A nanobody against a cold-shock domain protein

The binder covered a sheet face of the target, a cold-shock domain (CSD)-containing protein, where exposed aromatic rings lie among lysines and an arginine on a short helix. It was a 126-residue nanobody with an aspartate-rich CDR3. All structures and binding effects here came from computation rather than experiment.

Target sequence: MARTEGTVKWFNDEKGYGFITPDDGSPDLFVHFRAINGSGFKALKEGQRVEFEIEGGTKGPQATNVTPI

Starting binder: QVQLQESGGGLVQAGGSLRLSCAASGSIDGIIYEGWYRQAPGKEREFVAGIDSDGDTTYADSVKGRFTISRDNAKNTVYLQMNSLKPEDTAVYYCAVFAAEDDDDDDDDGGVDAYWGQGTQVTVSS

The predicted pose of the binder on its target:
Amino acid sequence: MARTEGTVKWFNDEKGYGFITPDDGSPDLFVHFRAINGSGFKALKEGQRVEFEIEGGTKGPQATNVTPI
Amino acid sequence: QVQLQESGGGLVQAGGSLRLSCAASGSIDGIIYEGWYRQAPGKEREFVAGIDSDGDTTYADSVKGRFTISRDNAKNTVYLQMNSLKPEDTAVYYCAVFAAEDDDDDDDDGGVDAYWGQGTQVTVSS
Repeated sequence: MARTEGTVKWFNDEKGYGFITPDDGSPDLFVHFRAINGSGFKALKEGQRVEFEIEGGTKGPQATNVTPI
Repeated sequence: QVQLQESGGGLVQAGGSLRLSCAASGSIDGIIYEGWYRQAPGKEREFVAGIDSDGDTTYADSVKGRFTISRDNAKNTVYLQMNSLKPEDTAVYYCAVFAAEDDDDDDDDGGVDAYWGQGTQVTVSS
């Protein structure tokens, strides 16, 4: 269960999705608001630092368990 | 139940153009994003281009300015116009749809569903 760090490329808070650029040079990852840890309004902002896991199975590639840092 | 079918791949010389099509059979509830991914031998599957229901588009930096994604809602088909092709564009190209299932509001799941086509080979020769 490796955690990866990255930066939000962009996120549309009206539609609840965006993309994250991982620090390790991996391809940009789709992220949906359901994958953001926490309560209340789940959104990200361009340039926000995040920690996450990369889903690689049949649902991948996408970012999961995303936490602002 | 839902099937995505890519077409339009093939062999092309560098500098050439190809147009990929992705047709969906059946319906997918809760579509968030439709797009194209590619996978070259020995590499991870990578995002290429995507389009949402409002027509907003996103491109990987490596293809921006050369590739154009579009959708024909009447035909339920997504297209990828690929111009100025380079040998490094050689890959299997996959059509993808990201969608939230009815049961996907469980916060322990951490993600959404993805639907994939079987892929179409694009080979760019020098």

Numbering runs sequentially along each chain, without an antibody scheme. At the start, the binder's CDR1 residues I32 and Y33 lay across target Y17, F19, F30 and H32. CDR2 aspartates surrounded target K15, while CDR3 reached target F30, H32, R34, K59 and Q62. Every swap was in the binder, and each variant was compared with the baseline, the best design up to that point.

1. D105→T replaced a CDR3 aspartate that only grazed target R34. Binding-wise, the variant was predicted to be essentially unchanged, and the baseline stayed. The threonine found no steady partner. Binder D104 lost its salt bridge to target R34, while binder D109 and W116 gained hydrogen bonds to the target backbone, so the small shifts may have cancelled out.

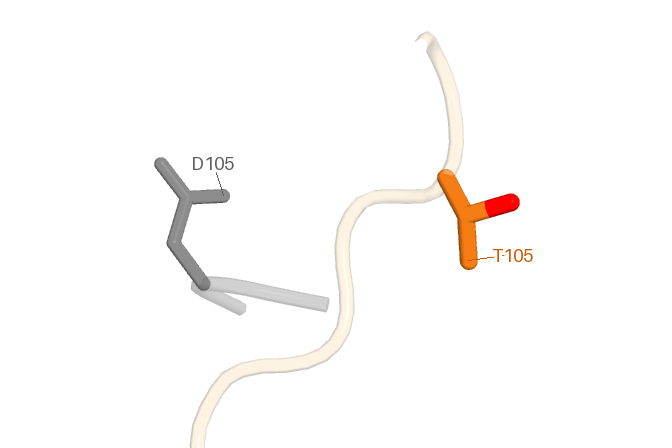
D105→T, with the old binder laid onto the new pose, the old side chain gray and the new one orange; target residues, blue in these close-ups, are too distant to appear. The close-ups each come from a single predicted structure, whose polar contacts are dashed; some don't hold up in repeat predictions, and the text doesn't count them.

2. E101→P/G110→S changed two CDR3 residues with marginal contacts, E101 near target R34 and G110 near target R34, A35 and T64. Versus the baseline, this variant was probably the stronger binder, and both swaps were kept. P101 rested against target R34, S110 remained peripheral, and binder D109 engaged target N65. Proline may have stiffened the loop while giving the arginine's aliphatic stem a surface, but this variant could not separate the swaps.

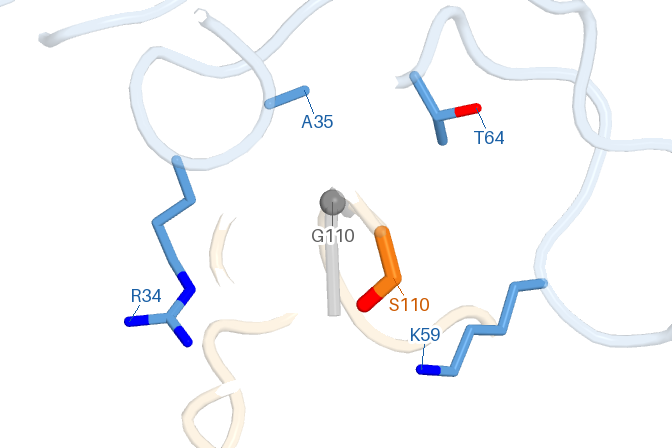
G110→S beside target R34, A35, K59 and T64.

3. D56→G/S110→G removed a CDR2 aspartate salt-bridged to target K15 and a serine that brushed target K59, Q62 and T64. The pair was thought to leave the binder less able to bind, and was dropped. G110 made a backbone hydrogen bond with target A35, but G56 hardly reached target K15, and binder D54 lost its bridge to that lysine too. Disruption of the acidic cluster was a plausible cause.

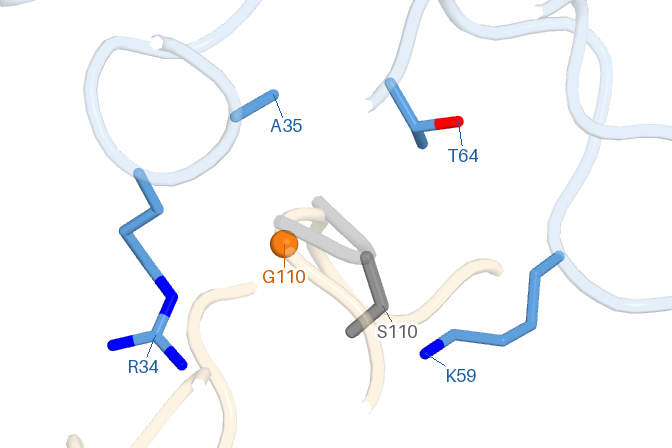
S110→G with target R34, A35, K59 and T64.

4. D109→G took the side chain from a CDR3 residue that leaned on target N65 and shared a backbone hydrogen bond with it. Given this swap, the binder was expected to bind better, and it became the baseline. G109 kept that bond and added one to the backbone of target R34. Glycine's conformational freedom probably let the main chain fit more closely.

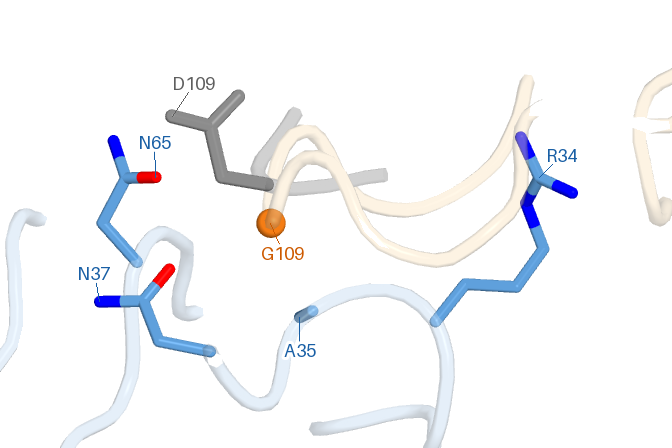
D109→G among target R34, A35, N37 and N65.

5. D113→G altered a late CDR3 residue in only light contact with target K59. Bearing this swap, the binder was predicted to bind far less strongly, so D113 stayed. The glycine just skimmed target Q62, and binder P101 came away from target R34. Direct contacts hardly explained so large a loss; glycine here may have loosened the loop.

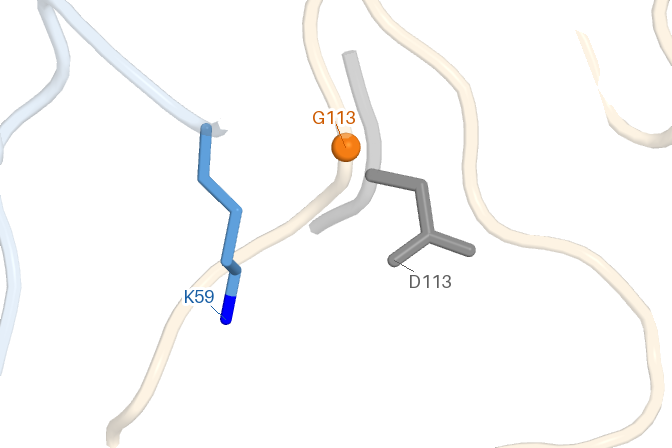
D113→G next to target K59.

6. D107→Y put a ring in place of a CDR3 aspartate at the fringe of target G38, S39 and K42. With it introduced, modelled binding weakened, and the swap was discarded. The tyrosine found only glancing contacts. Binder P101 traded its packing against target R34 for a backbone hydrogen bond, and binder W116 lost its bond to the backbone of target T58. This edge apparently offered no pocket for a ring.

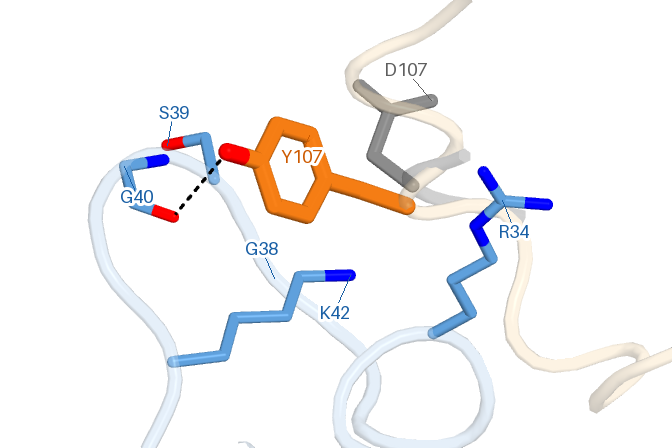
D107→Y near target R34, G38, S39, G40 and K42.

7. F98→I exchanged the CDR3 ring that lay against target F30. Predicted binding was severely impaired, and F98 was retained. Isoleucine still touched target F30, but contacts vanished elsewhere: binder I32 with target Y17, binder E44 with target P27, and binder W116's hydrogen bond to target G60. The shorter, branched side chain probably changed how the whole binder sat.

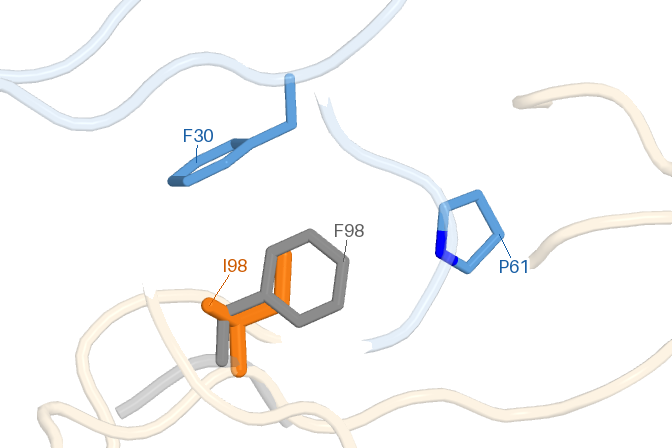
F98→I with target F30 and P61.

8. I32→M replaced the CDR1 isoleucine nestled against target Y17 and H32. Versus the baseline, this was probably a much weaker binder, and it was set aside. The model could not place it reliably, so no new contacts could be read. A compact, branched shape may have mattered here more than hydrophobicity alone.

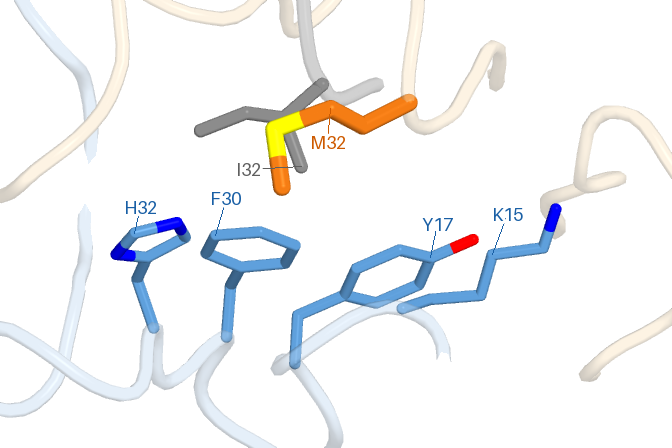
I32→M with target K15, Y17, F30 and H32.

9. Y33→F removed the hydroxyl from the CDR1 ring lying on target Y17, F19 and F30. The swap was thought to leave the binder better able to bind, and was carried forward. Phenylalanine kept the same partners, and binder D56 settled against target K15. The hydroxyl had made no hydrogen bond to the target, so losing it probably spared the cost of burying a polar group.

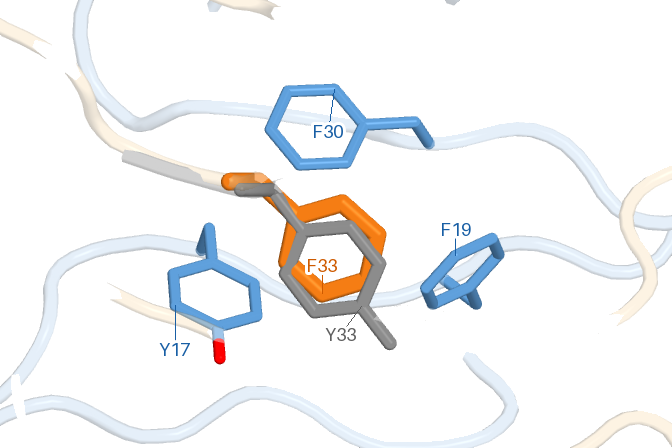
Y33→F against target Y17, F19 and F30.

10. S110→G, this time alone, changed a serine whose backbone by then hydrogen-bonded to target K59. Given this swap, the binder would likely bind no differently, and the baseline kept S110. The glycine made only faint contacts, while binder D107 gained a salt bridge to target K42. The serine's apparent dispensability pointed toward P101 in variant 2 and G56 in variant 3 as the influential changes, although the baselines differed.

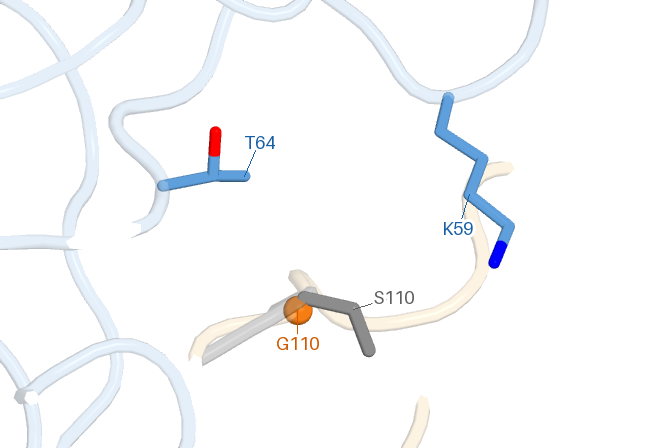
S110→G beside target K59 and T64.

11. P101→F replaced the proline resting on target R34. Bearing phenylalanine, the binder was computed to bind less strongly, so proline stayed. F101 contacted that arginine through a backbone hydrogen bond rather than its ring. Despite gains elsewhere, including binder F98 against target Q62, binder G109 lost its backbone bond with target N65. Proline's restraint on the loop may have been worth more than extra bulk.

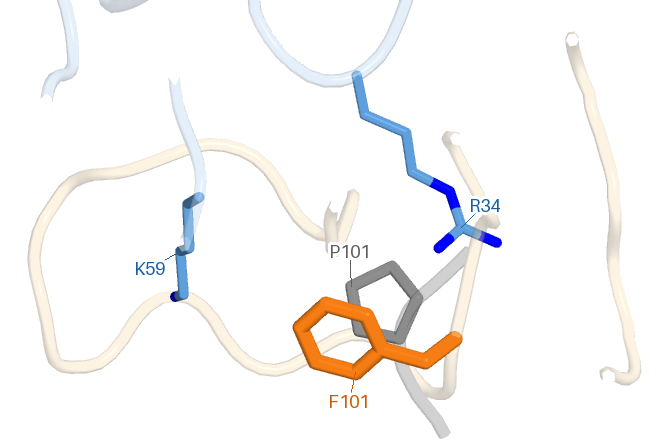
P101→F with target R34 and K59.

12. D103→P/D113→L replaced CDR3 aspartates that lightly touched target R34 and K59, respectively. With both introduced, predicted binding weakened sharply, and neither was kept. P103 and binder A100 met target R34 in place of P101, while L113 stayed marginal. Binder F33 lost target Y17, and binder G109 lost its bond to target N65. The loop seemed to have rearranged, and either swap could have been responsible.

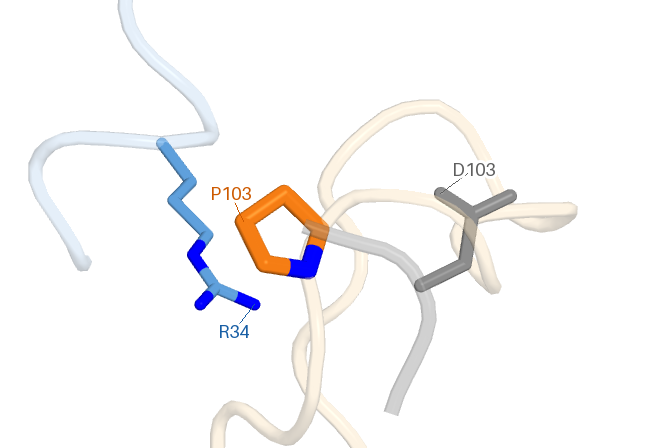
D103→P beside target R34.

13. F33→L/G111→A changed the ring on target Y17, F19 and F30, along with a CDR3 glycine hovering near target R34, A35, Q62 and T64. Binding-wise, the variant was predicted to be improved, and it became the baseline. Leucine kept the ring's partners, A111 fitted against target K59 and Q62, and binder I32 and V112 both reached target F30. A smaller residue at 33 and an added methyl at 111 may have allowed closer packing, though neither was tested alone.

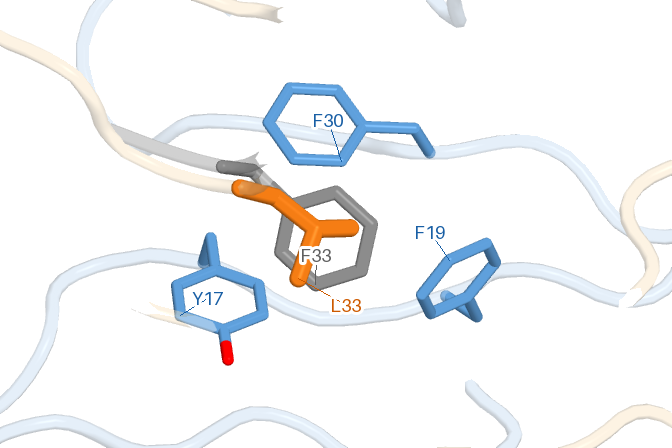
F33→L against target Y17, F19 and F30.

14. L33→S/G109→P replaced the leucine on the aromatic patch and the glycine bonded to the backbones of target R34 and N65. Versus the baseline, this was probably the weaker binder, and it was not adopted. Serine retained only a trace of contact with target F30. Proline lay against target A35, N37 and N65 but, having no amide hydrogen, kept only the N65 bond. Both the uncovered rings and the lost bond could have contributed.

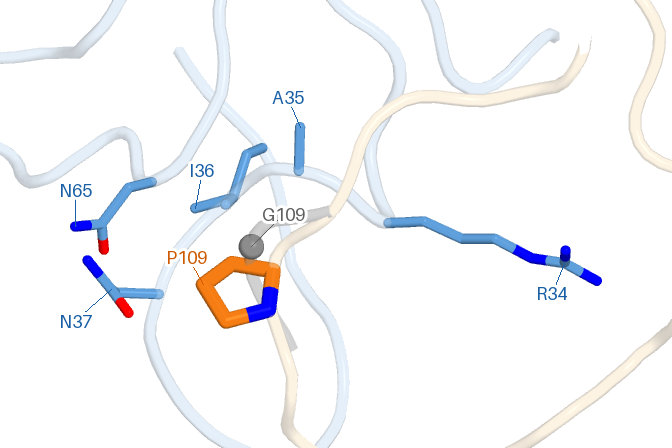
G109→P among target R34, A35, I36, N37 and N65.

15. D104→T/D113→N neutralized two CDR3 aspartates, D104 with no steady partner and D113 now salt-bridged to target K59. The pair was thought to leave the binder about as able to bind, so the baseline stood. T104 remained free, and N113 only brushed the lysine. The charge at 113 thus seemed dispensable; asparagine may have preserved a shape or polarity that glycine and leucine lacked.

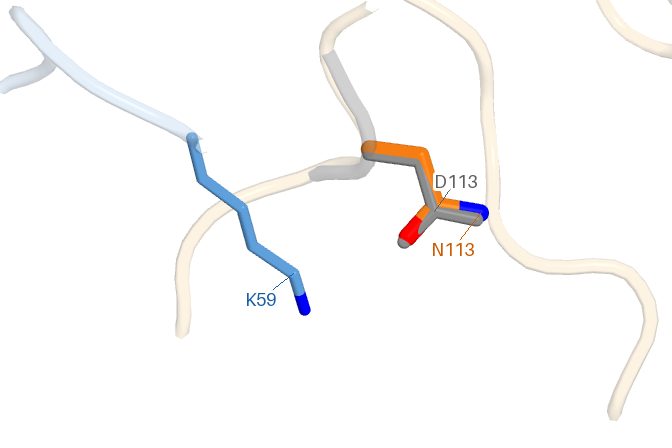
D113→N next to target K59.

16. L33→W/V112→S changed the leucine on target Y17, F19 and F30, and a CDR3 valine that lay against target F30, H32 and R34 with its backbone bonded to target Q62. Given both, the binder was expected to bind far worse, and they were dropped. Tryptophan kept the leucine's partners, whereas S112 held only the backbone bond. Lost valine packing was the visible cost, though crowding by tryptophan could not be excluded.

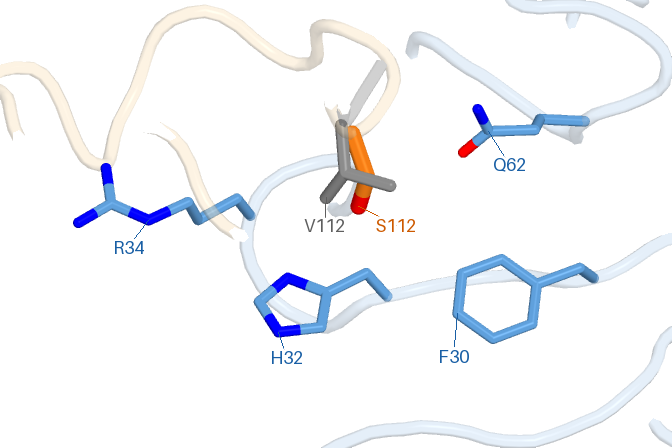
V112→S with target F30, H32, R34 and Q62.

The best design was variant 13, carrying Y33→L/E101→P/D109→G/G110→S/G111→A. It was predicted to bind far better than the starting nanobody, with a confidently modelled interface.

Final binder: QVQLQESGGGLVQAGGSLRLSCAASGSIDGIILEGWYRQAPGKEREFVAGIDSDGDTTYADSVKGRFTISRDNAKNTVYLQMNSLKPEDTAVYYCAVFAAPDDDDDDDGSAVDAYWGQGTQVTVSS

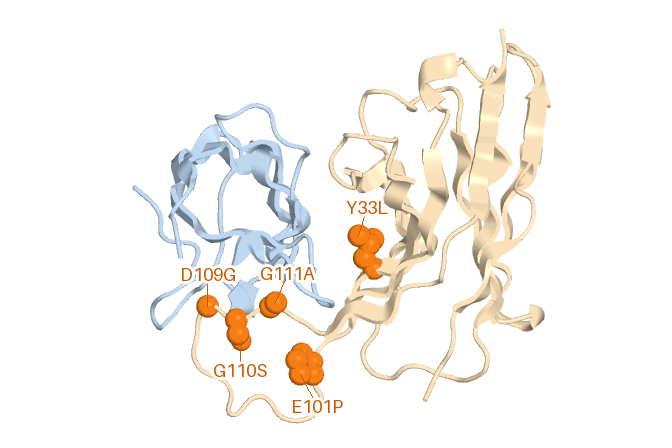
The final complex, with the target pale blue, the binder pale orange and side chains that differ from the start as orange spheres.

The predictions favored close hydrophobic cover for target Y17, F19, F30 and H32: isoleucine at binder position 32, leucine or phenylalanine at 33, phenylalanine at 98 and valine at 112. Around that core, they favored keeping binder D52, D54 and D56 at target K15, with framework contacts from binder D61 to target K9 and from binder Y37 and W116 to target P61. In CDR3 they favored proline at 101 against target R34, glycine at 109 for backbone pairing, a small residue at 111, and aspartate or asparagine at 113. Positions 104, 105 and 110 tolerated the small side chains tried. The predictions argued against methionine at 32, isoleucine at 98, rings at 101 or 107 and glycine at 113. With less certainty, since these came in pairs, they also disfavored serine at 33 or 112 and glycine at 56.